Biochemist: The target is the integration host factor-like helix-two turn-helix domain-containing protein from Streptomyces, possibly just one domain of it.

Target sequence: MGPMKKIPGQRSPVECARALDQALEAQRARTALVRAIKNGEVDCVQALERAARDALAGDMLAKDFLLALPGVGPAQTAKLMTKLGLSDTRRLRSLAPVQRELIGAAVRS

Starting nanobody sequence: QLQLVESGGGLVQAGGSMRLSCAASRNIEVLLMGWHRQAPGKQRELVAKISLDMTSYADSVKGRFTISRDNTKNTVYLQMNSLKVEDTAVYYCAARDFGLRADYWGQGTQVTVSS

Here is the predicted structure of the unmutated complex.
Amino acid sequence: MGPMKKIPGQRSPVECARALDQALEAQRARTALVRAIKNGEVDCVQALERAARDALAGDMLAKDFLLALPGVGPAQTAKLMTKLGLSDTRRLRSLAPVQRELIGAAVRS
Amino acid sequence: QLQLVESGGGLVQAGGSMRLSCAASRNIEVLLMGWHRQAPGKQRELVAKISLDMTSYADSVKGRFTISRDNTKNTVYLQMNSLKVEDTAVYYCAARDFGLRADYWGQGTQVTVSS
């Protein structure tokens, strides 16, 4: 595969490097969000509001966000998802403001 | 509008138990419900809260108090065991409706713990 040659459906080396950079940036955004909660820099509602404004953090699955919270395990995550009517494909940016507040109230000790 | 009415307060000896009830005028399932208390000369403090059936307690009451709710009766309860004189206060039921951005308070019920 030459540097100027494109085969349909196959990525060039430049496209692969860009995709990797975007994936790493998305992972850093998700990690920073969870770390800010664990460090006490923001509470859960503030973190969810940040995710609503950030395209990378906003792509995080709600399920994955809940599982990452201190003191919230798989059973508690499943209960919250069911009570809020959230599918496993729900992204943080698509949560309604009421849902963000309900999550914050429920997970705050 | 949401109306909250507390009941169950009164006089009890230290070491005893008491159950407070808070009847709401509408469904409470998606509300943040809580109990606060205010002792004479002190600021009102959160005692217990319940949201989506997840509960949380002030350190001073953990292991002794239990918040619960019955959505079919629109009622929240506070079971208070091993009561201490320092638990003496007016206890208030509170609700927060995040959709309407409104907070509601009951009138309060006196709990007096005698030695």

Structural biologist: Every structure and effect on binding we discuss is computed, not measured.

Biochemist: Numbering sequentially along each chain, the first step is Asp53Asn, in the nanobody's CDR2. What happens?

Structural biologist: The modelled interaction gets weaker. Asp53 forms a salt bridge with the target's Lys83, whereas the asparagine variant has no reliable placement on the target. Asparagine is about the same size but neutral, which suggests that the negative charge matters.

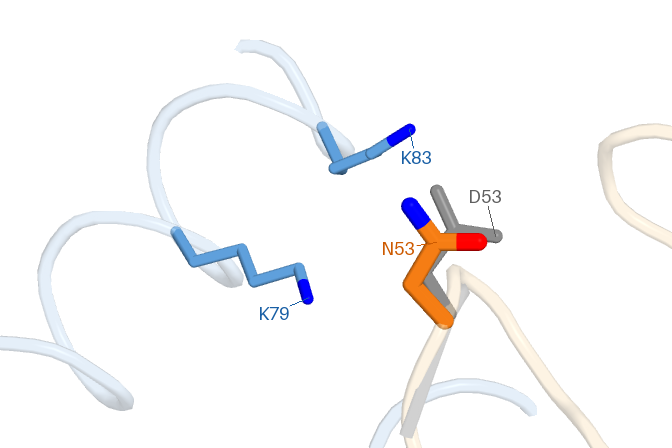
Asp53Asn laid onto the earlier pose, with the old side chain gray, the new one orange, and target Lys79 and Lys83 blue. Here and below, any dashes link polar atoms that lie close in one sampled model; the discussion ignores those that don't recur across predictions.

Biochemist: What about Ser51Gly, in the same loop?

Structural biologist: It is predicted to impair binding. Ser51 rests against Ala105 and Ala106 on a target helix, and with glycine the docking becomes uncertain. Removing the side chain may leave a gap over those alanines or loosen the loop.

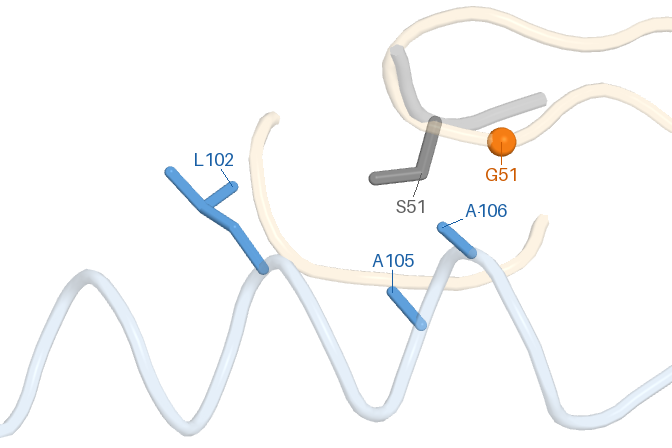
Ser51Gly beside target Leu102, Ala105 and Ala106.

Biochemist: And Lys49Tyr, also in CDR2?

Structural biologist: This is expected to be a weaker binder than the start. Lys49 hydrogen-bonds to the backbone of target Ala105 and Arg108, although it also brings a positive charge close to that arginine. Tyrosine yields no dependable pose. It removes the like charge, but its rigid ring may fit poorly here.

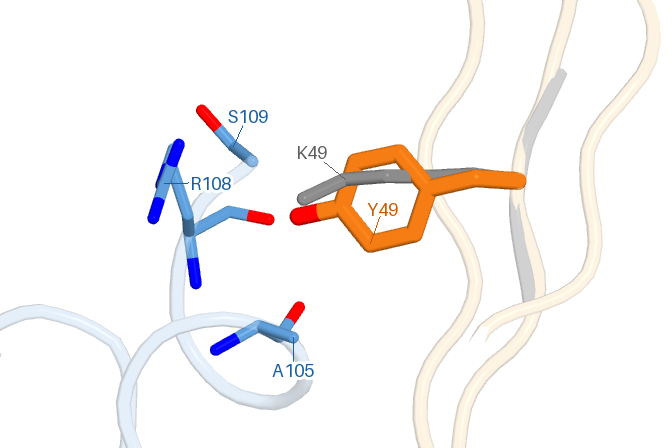
Lys49Tyr overlaid on the earlier pose, with target Ala105, Arg108 and Ser109.

Biochemist: What if the charge is reversed, with Lys49Asp?

Structural biologist: Predicted binding stays about the same. Aspartate gives up the backbone hydrogen bonds and forms a salt bridge with target Arg108, so loss and gain plausibly cancel. The starting design remains the incumbent.

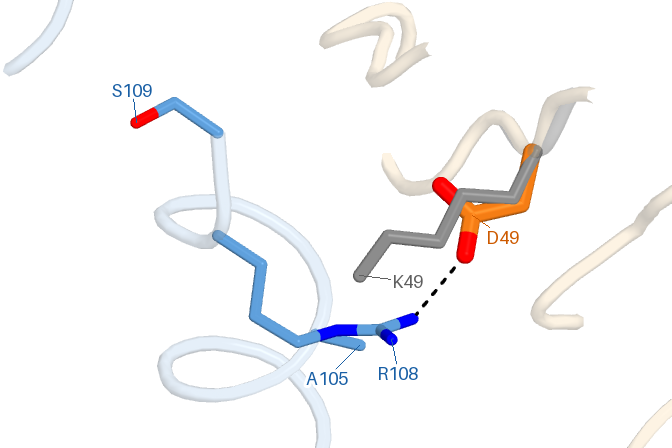
Lys49Asp near target Ala105, Arg108 and Ser109.

Biochemist: How does Met54Phe in CDR2 fare?

Structural biologist: The modelled interaction gets stronger, and this variant becomes the incumbent. Methionine lies against target Gln76, Leu80 and Ala106; phenylalanine keeps those partners and adds Lys79. The broad ring probably covers this helical surface more fully. That appears to outweigh losses nearby, where the binder's Ser51 loses its packing against Ala106, and its Leu52 against Leu102 and Ala106.

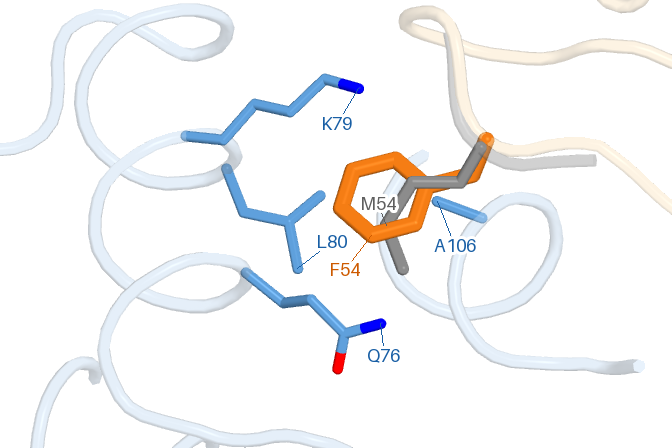
Met54Phe among target Gln76, Lys79, Leu80 and Ala106.

Biochemist: With Phe54 in place, what does Asp53Leu do next door?

Structural biologist: It is predicted to impair binding. In the incumbent, Asp53 has a backbone hydrogen bond to target Lys79 as well as its salt bridge to Lys83. The leucine variant cannot be placed with confidence. Both a polar and a greasy neutral replacement fall short, which again points to the charge.

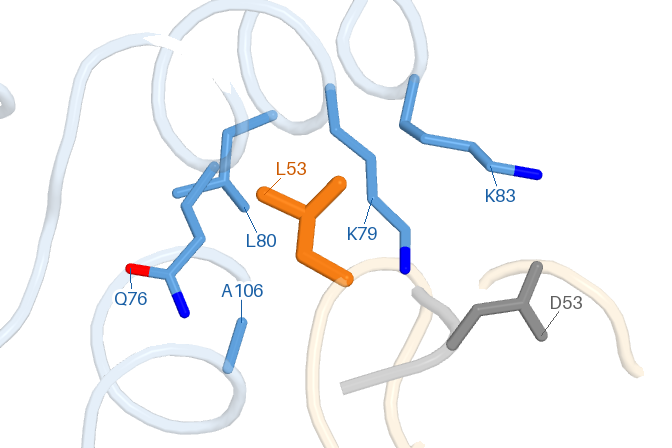
Asp53Leu superimposed on the earlier pose, with target residues including Lys79, Leu80 and Lys83.

Biochemist: Over in CDR1, what comes of Val30Phe?

Structural biologist: The variant is expected to be a stronger binder, so Phe30 is carried forward with Phe54. Valine only grazes target Leu102, while phenylalanine packs against it, and the binder's Asp53 also gains packing with target Lys83. The larger side chain seems to span a gap to a hydrophobic partner.

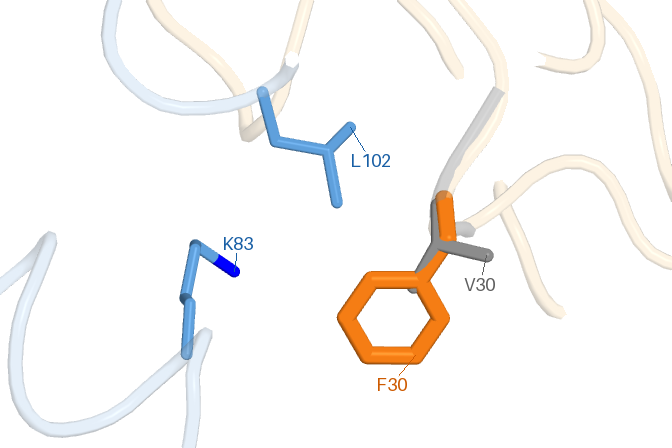
Val30Phe with target Lys83 and Leu102.

Biochemist: The next step is Phe98Met, in CDR3. How does it compare?

Structural biologist: The modelled interaction gets much weaker. Phe98 lies across Glu101, Leu102 and Ala105 on a target helix, and methionine gives no trustworthy arrangement of the complex. It is hydrophobic too, but a flexible chain presumably cannot replace the ring's flat face.

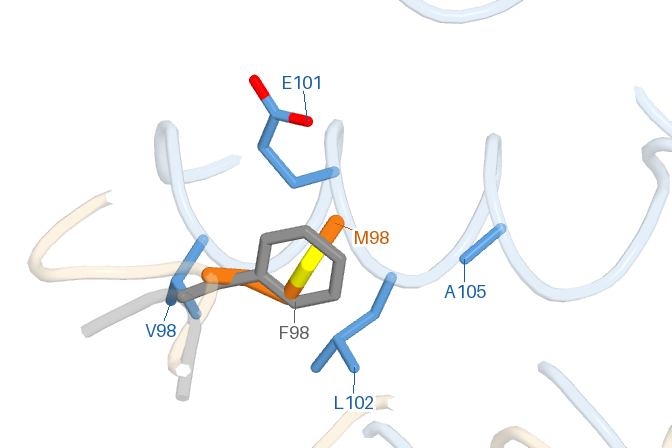
Phe98Met beside target Val98, Glu101, Leu102 and Ala105.

Biochemist: And Gly99Ser, one position along?

Structural biologist: Predicted binding is essentially unchanged, and the incumbent keeps glycine. Either residue just brushes the target's Val98, so there appears to be room for a small side chain but little for it to gain.

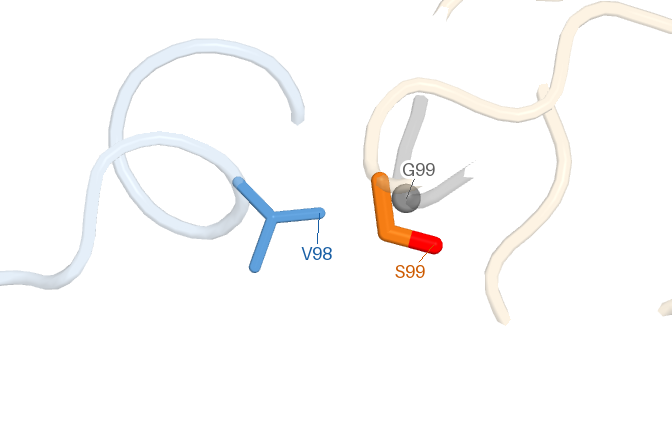
Gly99Ser near target Val98.

Biochemist: Back in CDR2, what is the effect of Leu52Phe?

Structural biologist: It is predicted to impair binding severely. The incumbent's Leu52 nestles against target Lys83 and Leu84, while the phenylalanine variant finds no convincing pose. My inference is that leucine already fills this space and a ring crowds it.

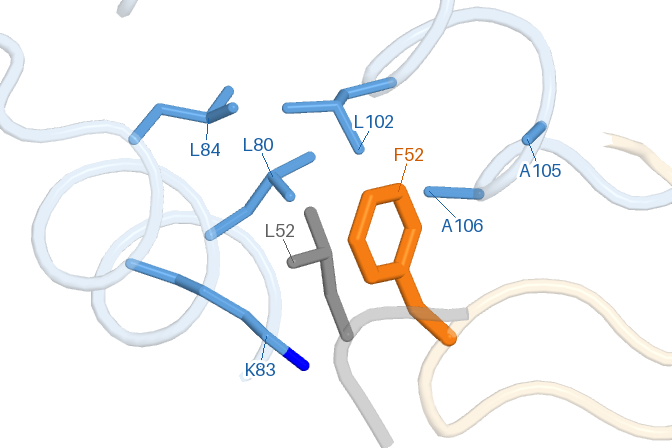
Leu52Phe among target Leu80, Lys83, Leu84, Leu102, Ala105 and Ala106.

Biochemist: What about Leu32Asn, in CDR1?

Structural biologist: That is expected to be a far weaker binder. Leu32 makes only glancing contact with target Ala105, and the asparagine variant's placement is uncertain. So light a contact does not explain so large a loss.

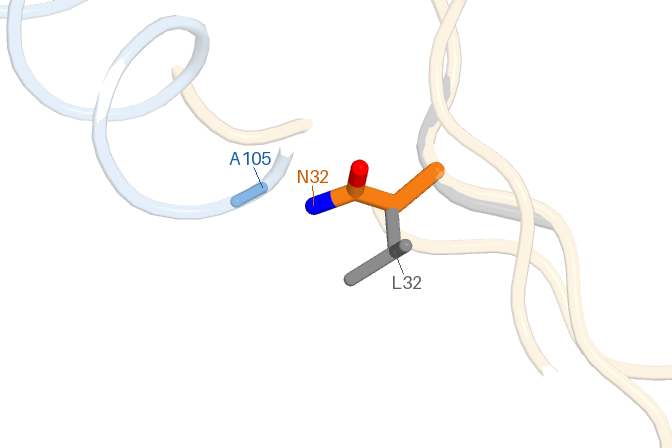
Leu32Asn laid onto the earlier pose, near target Ala105.

Biochemist: And Leu32Val, which keeps that position hydrophobic?

Structural biologist: The modelled interaction gets weaker, though less so than with asparagine. Valine skims target Ala105 as leucine does, and the binder's Lys49 recovers a hydrogen bond to that alanine's backbone, which the incumbent lacks. These contacts do not account for the decline.

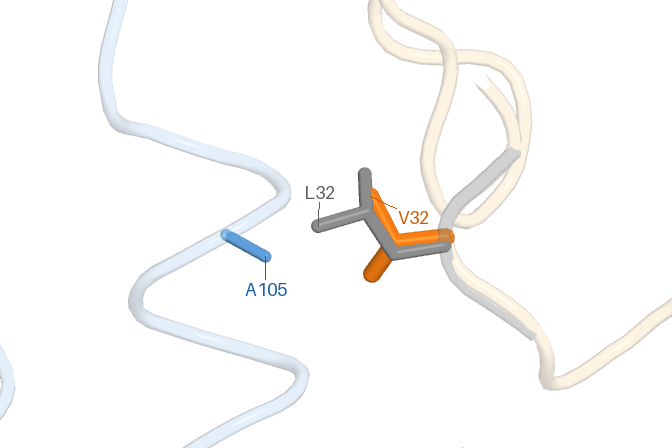
Leu32Val beside target Ala105.

Biochemist: Lys49Tyr comes up again, now alongside Phe30 and Phe54. What happens in this setting?

Structural biologist: It is predicted to impair binding greatly. Here Lys49 sits near the like charge of target Arg108, without its original hydrogen bonds, and tyrosine makes only marginal contact with Ala105 and Arg108. Removing a repulsion might seem helpful, so the contacts leave the size of this loss unexplained.

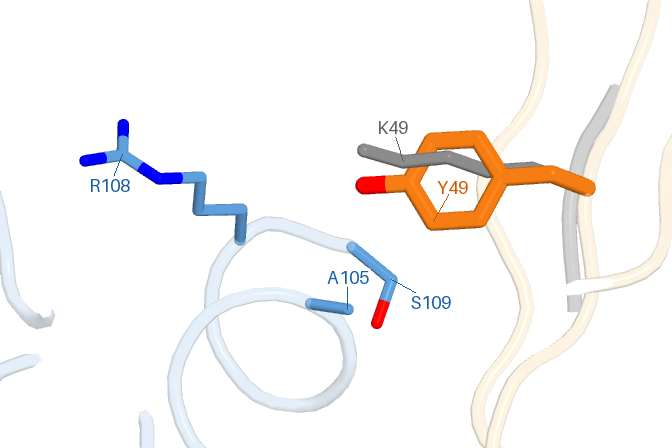
Lys49Tyr with target Ala105, Arg108 and Ser109.

Biochemist: How does Leu32Ile do, swapping the CDR1 leucine for its isomer?

Structural biologist: A much weaker binder is expected. Leucine's faint contact with target Ala105 gives way to a complex with no reliable geometry. Since asparagine, valine and isoleucine all fall short, leucine's particular shape may support the nanobody's own binding loops, though the target contacts cannot show that.

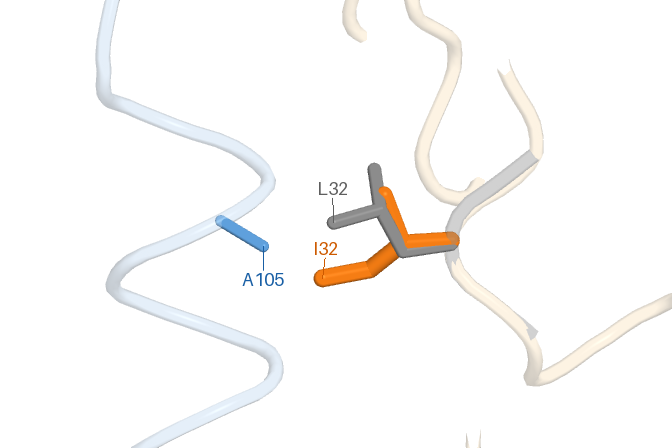
Leu32Ile overlaid on the earlier pose, beside target Ala105.

Biochemist: What does Ser51Leu do in CDR2?

Structural biologist: The modelled interaction gets far weaker. The incumbent's Ser51 sits against target Ala105, and with leucine no clear docking emerges. The loop probably passes too close to the helix to admit such a long side chain.

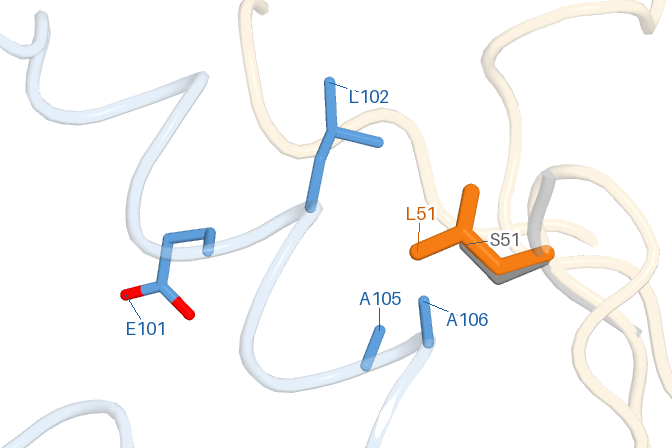
Ser51Leu superimposed on the earlier pose, with target Glu101, Leu102, Ala105 and Ala106.

Biochemist: And Phe98Asp in CDR3?

Structural biologist: This edit is predicted to impair binding sharply. It removes the ring that covers target Glu101, Leu102 and Ala105, and the variant has no dependable pose. Aspartate offers little nonpolar surface and would put a negative charge near Glu101. Given the methionine result, losing the ring may be reason enough.

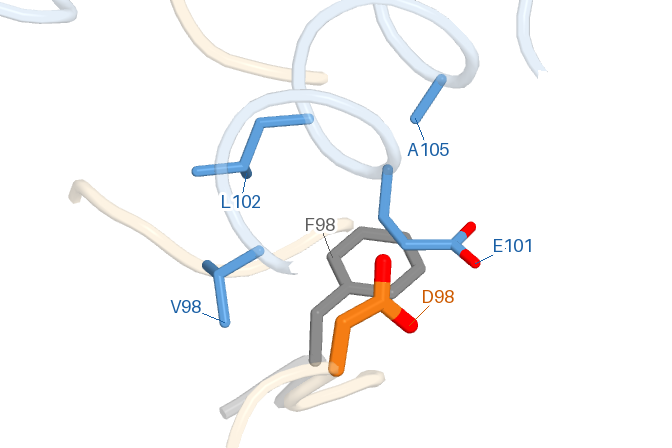
Phe98Asp laid onto the earlier pose, with target Val98, Glu101, Leu102 and Ala105.

Biochemist: What comes of Ser51Val in CDR2?

Structural biologist: It is predicted to improve binding, and Val51 joins Phe30 and Phe54 in the incumbent. Where serine packs only against target Ala105, valine reaches Ala106 too, restoring a contact lost with Met54Phe. The series suggests a tight size window over these alanines: glycine supplies too little, leucine too much, and valine a compact nonpolar fit.

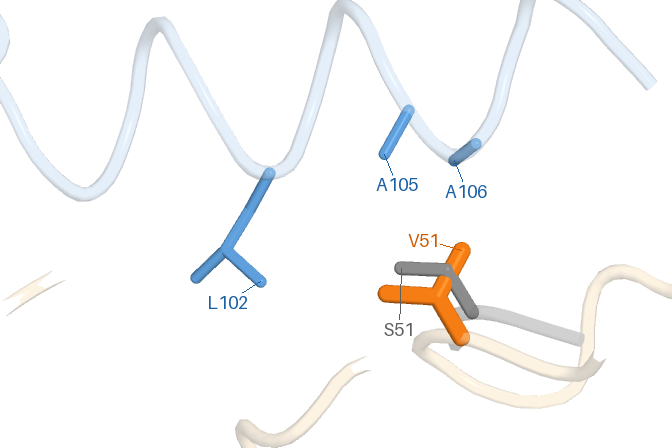
Ser51Val beside target Leu102, Ala105 and Ala106.

Biochemist: How about Arg101Gln, in the nanobody's CDR3?

Structural biologist: The modelled interaction is about as strong as before, and the edit is not kept. Neither arginine nor glutamine makes a consistent contact with the target, which probably explains the indifference.

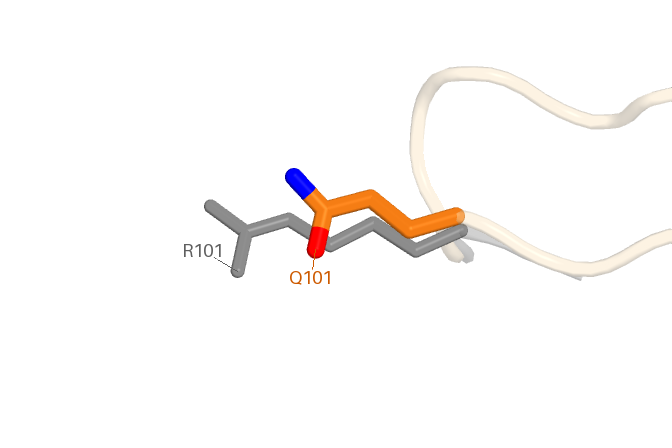
Arg101Gln, with no target residue close enough to be drawn.

Biochemist: Which design comes out best overall?

Structural biologist: The one carrying Val30Phe, Ser51Val and Met54Phe. It is expected to be a far stronger binder than the start, although confidence in its predicted interface is moderate.

Final sequence: QLQLVESGGGLVQAGGSMRLSCAASRNIEFLLMGWHRQAPGKQRELVAKIVLDFTSYADSVKGRFTISRDNTKNTVYLQMNSLKVEDTAVYYCAARDFGLRADYWGQGTQVTVSS

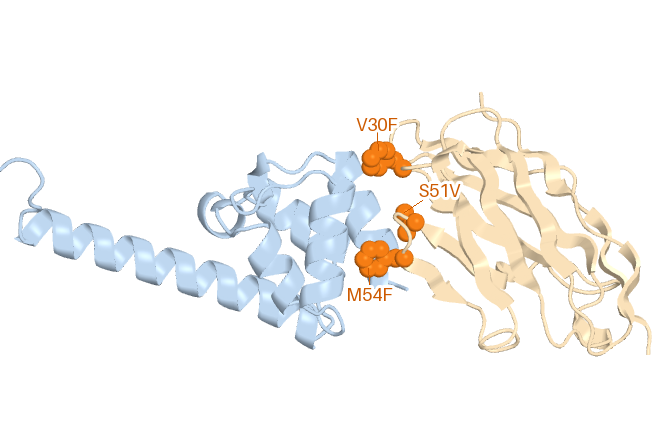
The whole final complex, with the target pale blue, the binder pale orange, and side chains that differ from the start as orange spheres.

Biochemist: So what does this target want from a binder?

Structural biologist: The predictions favor closely fitted nonpolar side chains against its helices, with CDR2 carrying much of the interface. The binder's Phe54 covers target Gln76, Lys79, Leu80 and Ala106, Val51 sits over Ala105 and Ala106, and Leu52 meets Lys83 and Leu84. From the other loops, Phe30 and Phe98 converge on target Leu102, with Phe98 also covering Glu101 and Ala105. A negative charge is favored at binder position 53, opposite target Lys83. The binder's Ser56 touches target Ser109, and its framework Arg69 lies near the like charge of Lys83, but no edit tests either.

The predictions argue against neutralizing the binder's Asp53, removing the ring at 98, putting glycine or leucine at 51, or replacing Leu32, even with close relatives. Position 49 accepts lysine or aspartate but fares poorly with tyrosine. Aromatic bulk is favored at 30 and 54, where there seems to be surface left to reach, and disfavored at 52, where leucine appears to fill the space already.